Designing a minibinder against SsrA-binding protein

The binder covers a patch of SsrA-binding protein from Candidatus Kinetoplastibacterium where strands, loops and short stretches of helix meet. Leucines, valines and aromatic rings lie among lysines, arginine and exposed backbone.

Target sequence: MKIADNKKLYHDYFIEDKYEAGIVLYGWEVKSIRNKQVQIRDGYIVIRNTELFIIGMNITPLISASNHVNIDPSRSRKLLMKADEIKRLIGKVEQKGYSLLPLNLHYKKHLIKLDIALGKGKKSYDKRQTIKEKEWEREKERAMKYKLK

Starting binder, 67 residues: DEKIEELEEKIEEILEKYEEEDIIANALLYAYYKAGSEEGFLENLREGDISEKTFKEAVKLFKKLIQ

Predicted starting complex, target first:
């Protein structure tokens, strides 16, 4: 069952490889997502220490969540994928013009999943693409720096 | 993390009999990947605001899985 969808990405990007990832979530976040109080539209995916995180996914707490300690609607959230898939993704995302994009959020049985994709920006967005590439390159450099211990 | 699919399948197989299955499934996953403890499982579970009946059943399930 689809919970949220980021259809605008197909306008701005050529979508290539797709992957399905789990997400490490707090219990209050699951309740919010069940009630569709989640937005992935401005989300992007970063690599830290050979792990993937979604940034900018906003989960709005329900009123019942106000009594819990870990309420941060836009915290970074760890994604769960096989190690060999992550290694292949890291190698591909280093290619110029590629970004990791959140496509949709859905239930697979009782678990919440995020479809992500490797996408390449369309040429008509060269200026925006260059800015995004510089930001993405900085995040990849940080992630690779942490791997080189 | 190489066994995520196996873990998820095991979680789904044992959950068909419980209420609020998405809350329980997430708490088990959270315990494995982030908390590494019963206390972390319980904290995550309580944040789901589940019934006392479902909470007790989820705790039994957690202890059964770690044996």
């Amino acid at each position: 069952m689809k919970i949220a969808d980021n259809k605008k990405l197909y306008h701005d990007y050529f979508i290539e490889d797709k992957y399905e990832a789990g997400i490490v979530l707090y219990g209050w976040e699951v309740k919010s997502i069940r009630n569709k109080q989640v937005q992935i539209r401005d989300g992007y995916i970063v690599i830290r220490n050979t792990e993937l995180f979604i940034i900018g996914m906003n989960i709005t707490p329900l009123i019942s969540a106000s009594n819990h300690v870990n309420i941060d609607p836009s915290r970074s959230r760890k994604l769960l994928m096989k190690a060999d898939e992550i290694k292949r993704l890291i190698g591909k995302v280093e290619q110029k013009g590629y970004s990791l994009l959140p496509l949709n959020l859905h239930y697979k049985k009782h678990l919440i999943k995020l479809d992500i994709a490797l996408g390449k920006g369309k040429k008509s967005y060269d200026k925006r693409q260059t800015i995004k590439e510089k930001e993405w390159e900085r995040e990849k450099e940080r992630a690779m720096k942490y791997k080189l211990k | 993390d190489e066994k995520i699919e196996e873990l998820e399948e095991k979680i789904e197989e044992i959950l068909e009999k419980y209420e609020e299955e998405d809350i329980i499934a997430n708490a088990l996953l959270y315990a494995y990947y982030k908390a590494g403890s019963e206390e972390g499982f319980l904290e995550n579970l309580r944040e789901g605001d589940i019934s006392e009946k479902t909470f007790k059943e989820a705790v039994k399930l957690f202890k059964k899985l770690i044996q």

All structures and binding outcomes here are computed, not measured. Each mutant is built from the best design so far and compared with it, and substitutions always name binder residues.

1. Problem: If we swap in Glu8 to Asp, Glu12 to Gln, Ile23 to Trp and Asn26 to Phe, does the binder hold on any differently? Solution: Yes, its predicted hold is far weaker, with no reliable pose. In the starting design, Glu8 pairs with target Lys113, Glu12 hydrogen-bonds to target His110, Ile23 touches target Val30, and Asn26 bonds to the backbone of target Leu25. Any of the four changes could be responsible.

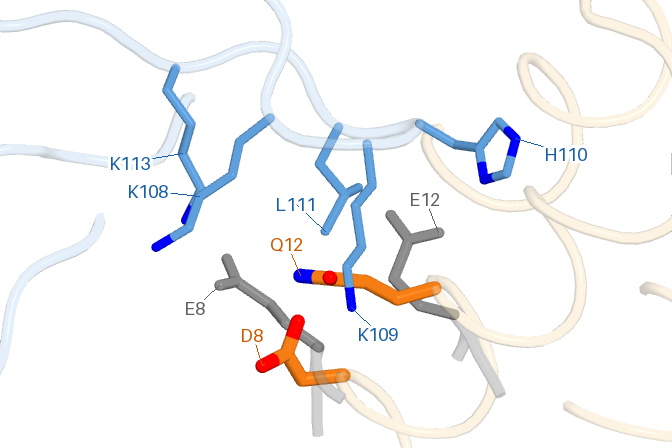
Glu12 to Gln and Glu8 to Asp, overlaid on the starting pose near target His110 and Lys113, with old side chains gray, new ones orange and target residues blue. Only one of the repeated predictions is pictured each time, with dashes for its possible hydrogen bonds; the text counts only contacts that most of the models share.

2. Problem: Is Glu8 to Met with Glu12 to Leu an upgrade? Solution: No, a predicted downgrade, with uncertain placement. These greasy side chains cannot reproduce the salt bridge to target Lys113 or the side-chain hydrogen bonding to target His110, suggesting that this part of helix 1 needs polar groups.

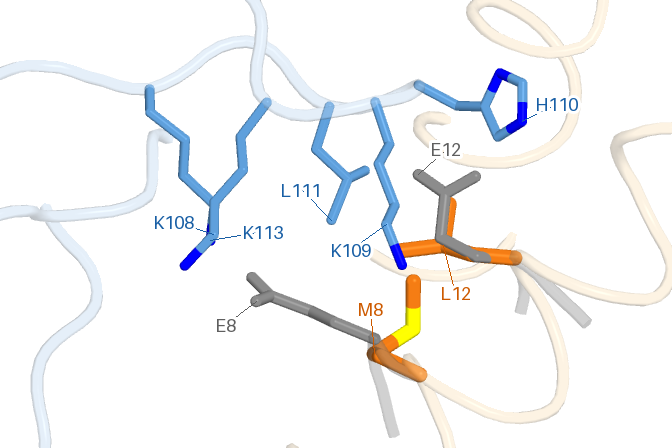
Glu12 to Leu and Glu8 to Met near target Lys109, His110, Leu111 and Lys113.

3. Problem: Glu21 to Asp with Tyr30 to Leu would impair recognition of the target. True? Solution: True, predicted recognition falls sharply, leaving no dependable pose. Both sit in helix 2, where Glu21 rests on target His110 and Tyr30 on target Val24 and Tyr26. Losing the broad ring may matter, but its effect is not isolated.

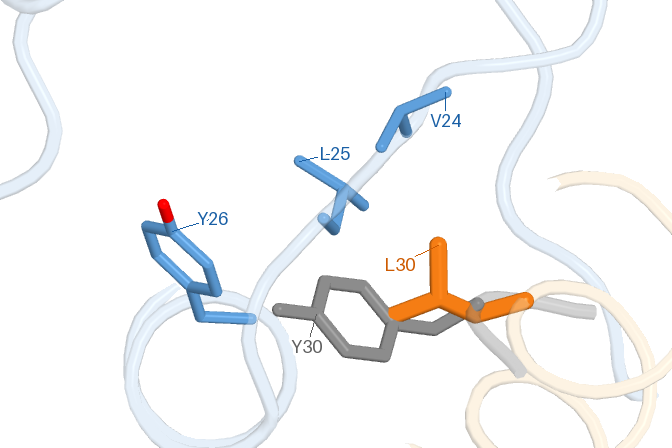
Tyr30 to Leu beside target Val24, Leu25 and Tyr26.

4. Problem: Do Ile4 to Leu and Glu47 to Val change the binder's hold? Solution: Yes, the modelled hold is much weaker and the pose unsettled. Ile4 touches target Leu80, while Glu47, in helix 3, lies against target Trp28 and His68 and hydrogen-bonds to the target's Gly27 backbone. Valine lacks a polar tip, making it the likelier culprit.

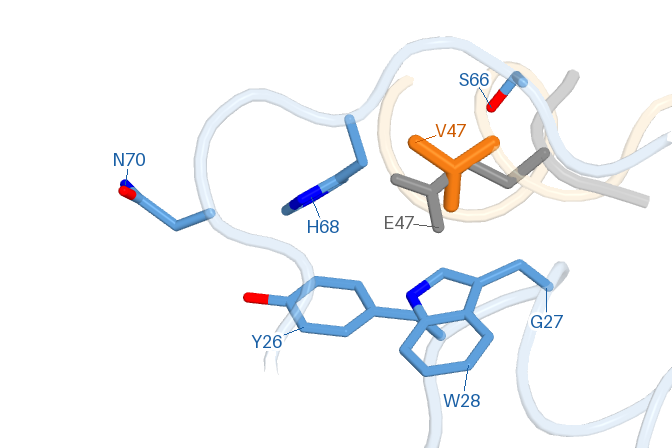
Glu47 to Val near target Gly27, Trp28 and His68.

5. Problem: Is Glu47 to Tyr with Asp49 to Ser an upgrade? Solution: No, a large predicted downgrade, without a trustworthy pose. Asp49, in a loop, forms a salt bridge with target Lys31 and a hydrogen bond with target Ser64. Serine gives up that charge, and tyrosine may fit poorly beside target Gly27.

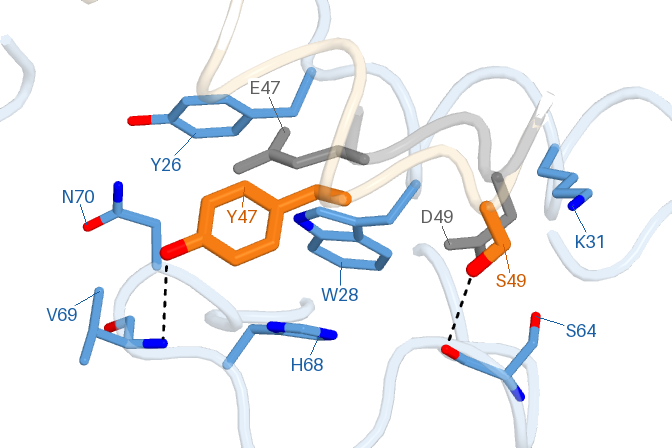
Glu47 to Tyr and Asp49 to Ser near target Trp28, Lys31, Ser64 and His68.

6. Problem: Asp22 to Gln would impair recognition. True? Solution: True, predicted recognition suffers greatly, and no convincing pose remains. Asp22, early in helix 2, touches target Val30, pairs with target Arg34 and hydrogen-bonds to target Tyr107. Glutamine is longer and neutral, so this lone substitution suggests that charge, short reach or both are needed.

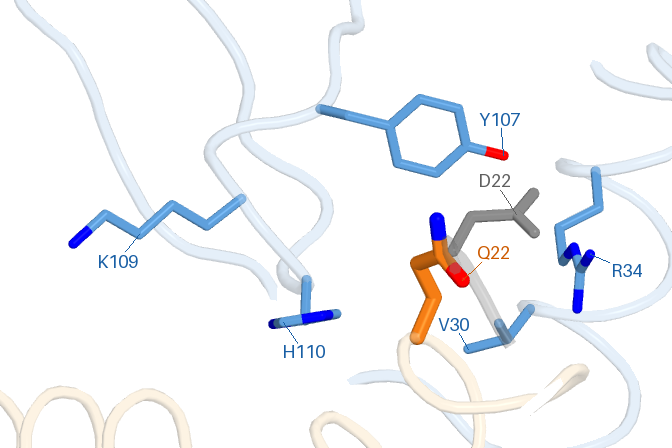
Asp22 to Gln among target Val30, Arg34 and Tyr107.

7. Problem: With Glu8 to Arg and Asn26 to Asp, does the binder hold on differently? Solution: Yes, it is expected to hold far less well, and its placement is unclear. Arginine would put a positive charge by target Lys113. Aspartate cannot donate a hydrogen bond as Asn26 can, and would bring charge against target Leu25 and Val30. Either could hurt.

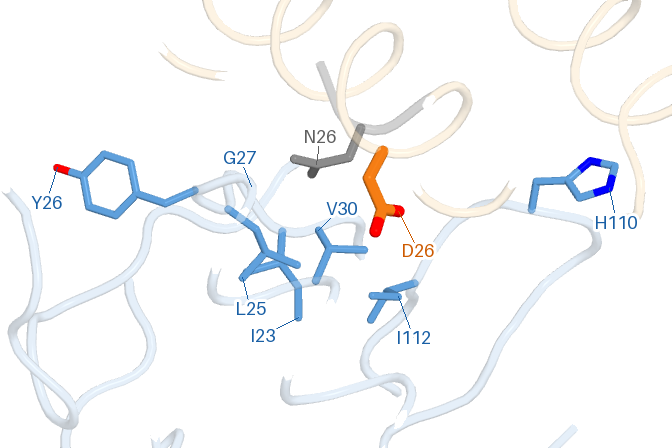
Asn26 to Asp, overlaid on the starting pose near target Leu25 and Val30.

8. Problem: Is Asp1 to Ile with Ile4 to Met an upgrade? Solution: No, more of a sidegrade in the prediction, so neither is kept. Asp1 only grazes the target, and Ile1 makes no lasting contact. Met4 preserves the contact with target Leu80 and adds target Met81, suggesting some tolerance at this end of helix 1.

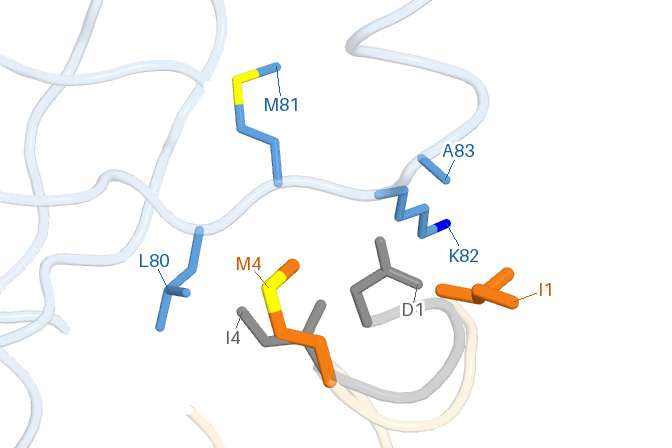
Ile4 to Met and Asp1 to Ile beside target Leu80, Met81 and Lys82.

9. Problem: Asp22 to Gly, Tyr30 to Phe, Arg46 to Val and Glu47 to Lys would together impair recognition. True? Solution: True, computed recognition drops steeply, with no credible pose. Glycine removes the side chain that bonds to target Arg34 and Tyr107, which may suffice, as mutant 6 suggests. Phe30 keeps a ring, Arg46 only brushes target His68, and Lys47 reverses a charge near target Gly27; their effects cannot be separated.

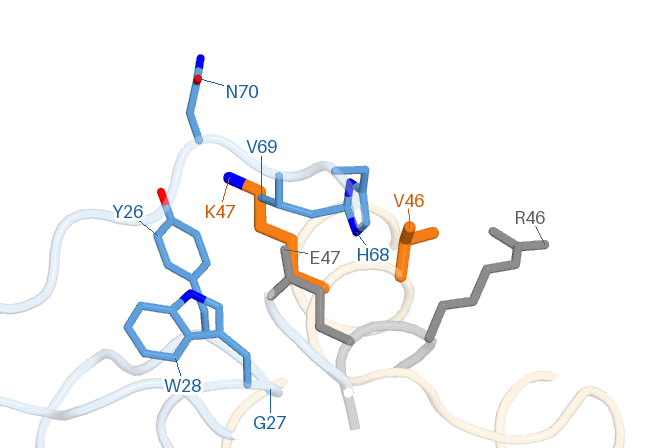
Glu47 to Lys and Arg46 to Val near target Gly27, Trp28 and His68.

10. Problem: If we swap in Glu21 to Pro, does the hold change? Solution: Yes, the binder is predicted to hold on better, and this becomes the best design so far. Pro21 touches target His110 as glutamate does, while binder Glu20 gains a salt bridge with target Arg34 and binder Glu12 reaches target Leu111. Proline suits the first turn of a helix and may steady helix 2.

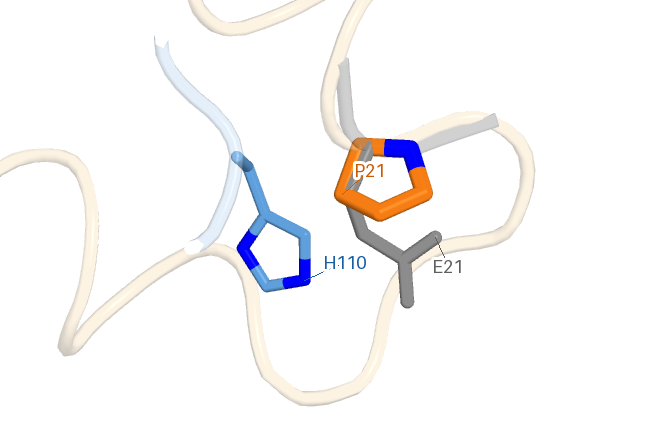
Glu21 to Pro beside target His110.

11. Problem: Is Glu12 to Leu with Glu20 to Met an upgrade? Solution: No, a severe predicted downgrade, with the pose in doubt. Glu12 now bonds to the backbone of target His110 and Leu111, and Glu20, in a loop, pairs with target Arg34. Nonpolar side chains can replace neither interaction, which plausibly explains the loss.

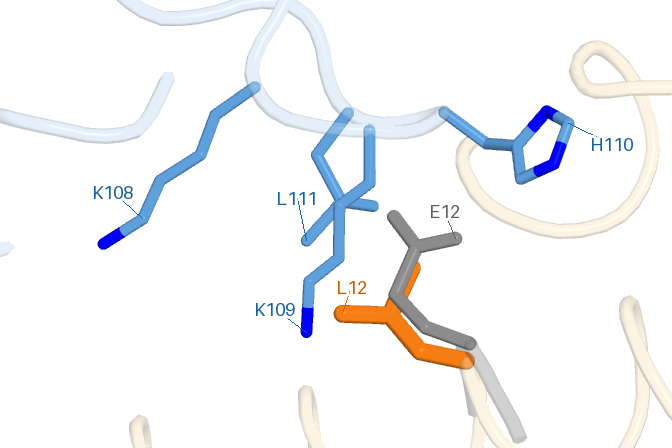
Glu12 to Leu near target Lys109, His110 and Leu111.

12. Problem: Glu5 to Arg with Arg46 to Leu would impair recognition. True? Solution: True, predicted recognition is impaired. Arg5 gives up the salt bridge with target Lys82, instead pairing with target Glu85 and bonding to the target's Glu20 backbone, but it approaches the like charge of target Lys113. Leu46 makes no lasting contact, and binder Asp49 loses its bridge to target Lys31. The new bonds apparently fail to compensate.

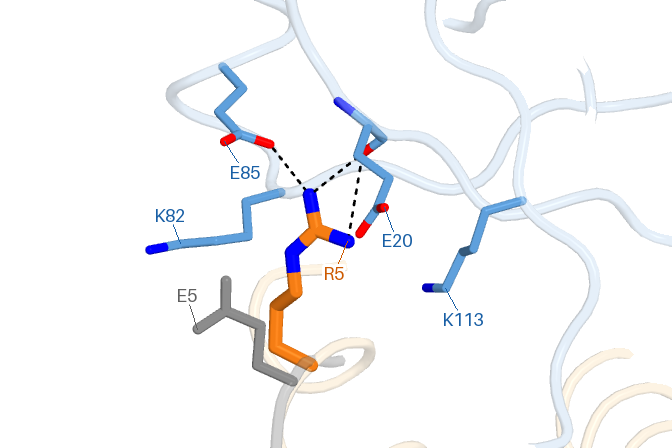
Glu5 to Arg among target Glu20, Lys82, Glu85 and Lys113.

13. Problem: Do Glu12 to Lys, Glu20 to Asp, Ala25 to Asp and Glu47 to Phe alter the hold? Solution: Yes, the modelled hold is far poorer, with no well-defined pose. Lys12 would sit near target Lys109, Asp20 shortens the reach to target Arg34, Asp25 puts charge where alanine meets target Leu111, and Phe47 has no side-chain bond to offer target Gly27. Each is a plausible cause.

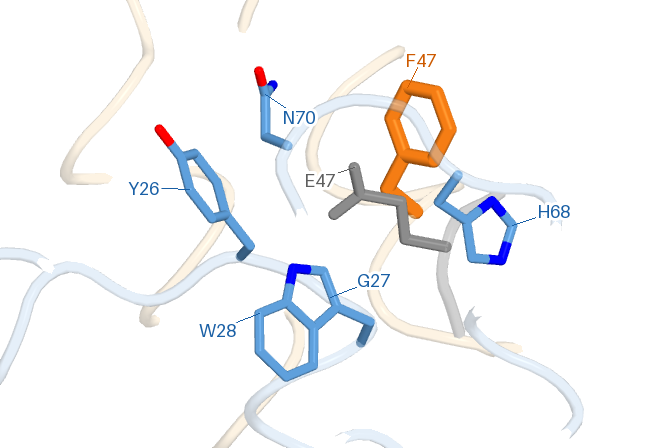
Glu47 to Phe, overlaid on the earlier design's pose near target Gly27, Trp28 and His68.

14. Problem: Is Lys34 to Met with Glu47 to Gln an upgrade? Solution: Yes, a predicted upgrade, and both are carried forward. Met34, in a loop, meets target Val24, where lysine has no lasting contact. Gln47 keeps glutamate's contacts and adds a bond to the target's Trp28 backbone, perhaps because an amide both donates and accepts. Either may help, although binder Ala25 and Leu29 lose contact with target Leu111 and Leu80, respectively.

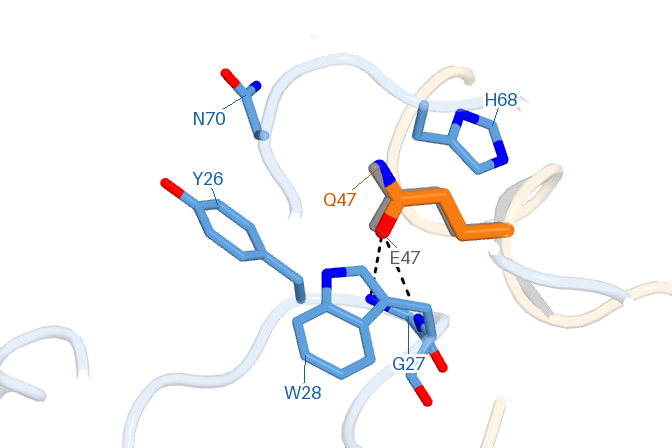
Glu47 to Gln near target Gly27, Trp28 and His68.

15. Problem: Glu8 to Lys, Tyr30 to Met, Tyr33 to Ala and Gln47 to Ser would together impair recognition. True? Solution: True, predicted recognition is much worse. Lys8 faces target Lys113 with like charge, and binder Ile4 and Glu5 lose target Leu80 and Lys82, suggesting that helix 1 is pushed away. Met30 keeps tyrosine's partners, Ala33 trades target Leu80 for Val24, and Ser47 still bonds to the target backbone but loses target His68.

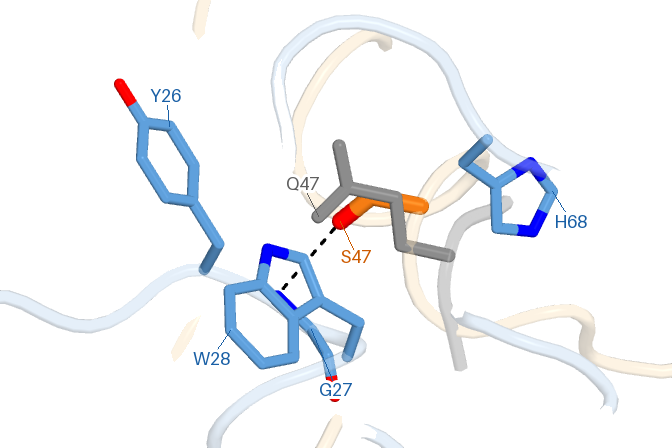
Gln47 to Ser near target Gly27, Trp28 and His68.

16. Problem: If we swap in Glu9 to Lys, Glu12 to Asp, Asn44 to Gln and Ile66 to Phe, does the hold change? Solution: Yes, the predicted hold improves, and all four are kept. Asp12 bonds to target Lys109 through backbone, giving up target His110 and Leu111. Gln44 retains target Tyr26 and the Gly27 bond but loses the Leu25 bond. Positions 9 and 66 make no lasting contact, and binder Ile4, Glu5 and Met34 lose packing. The contacts do not explain this gain.

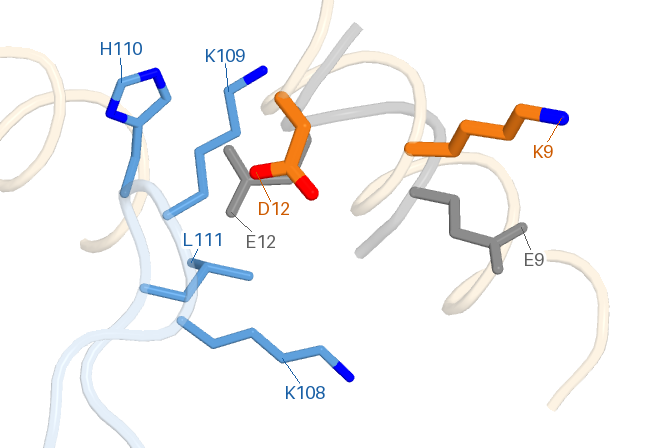
Glu12 to Asp and Glu9 to Lys near target Lys109 and His110.

17. Problem: Is Ile11 to Tyr with Asp12 to Asn an upgrade? Solution: Yes, a computed upgrade, and both are kept. Asn12 stays against target Lys109 and bonds to the target's His110 backbone. Ile11 only skims that histidine, and Tyr11 has no lasting contact. Binder Ile4, Glu5 and Glu8 gain packing on target Leu80, Lys82 and Lys113, respectively, so the pair may seat helix 1 better.

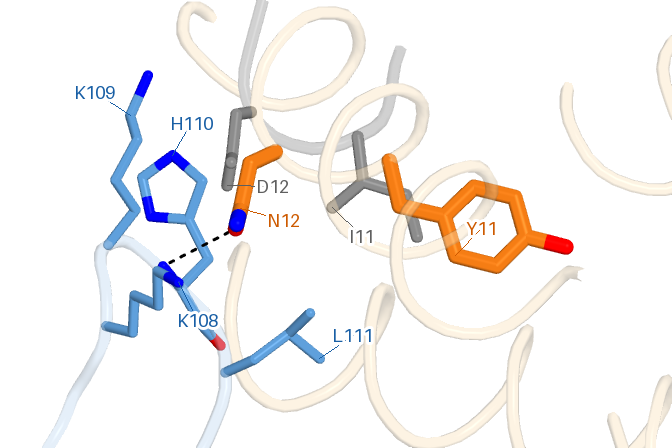
Asp12 to Asn and Ile11 to Tyr near target Lys109, His110 and Leu111.

Mutant 17 is the best overall, with a confidently modelled interface and far better predicted binding than the start. It carries Lys9, Tyr11, Asn12, Pro21, Met34, Gln44, Gln47 and Phe66.

Final sequence: DEKIEELEKKYNEILEKYEEPDIIANALLYAYYMAGSEEGFLEQLRQGDISEKTFKEAVKLFKKLFQ

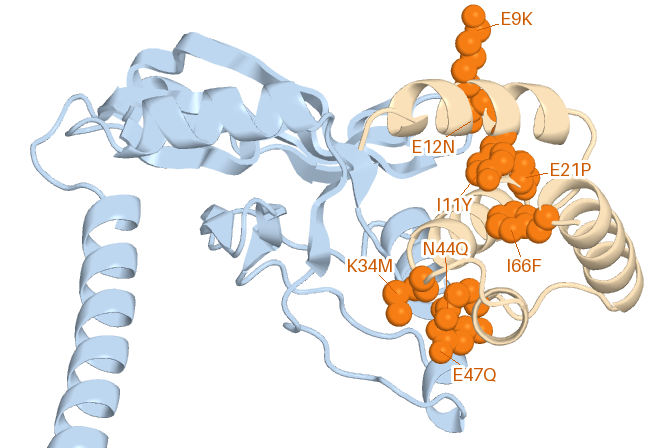
The final complex, with the target pale blue, the binder pale orange and side chains that differ from the start as orange spheres.

What does this target want? The predictions favor acidic side chains facing its positive charges: binder Glu5 at target Lys82, Glu8 at Lys113, Glu20 and Asp22 at Arg34, and Asp49 at Lys31. They favor amides at binder positions 12, 26, 44 and 47 to meet exposed target backbone, and proline at 21. Nonpolar packing completes the interface, with binder Ile4 and Tyr33 on target Leu80, Ile23 on Val30, Ala25 and Leu29 on Leu111, and Tyr30 on Val24 and Tyr26.

The predictions argue against removing the charge of binder Asp22, placing positive charge at 5 or 8, and putting greasy side chains at 12 or 47. Only the lessons at 21 and 22 rest on single substitutions; the others are inferred from combinations and contacts.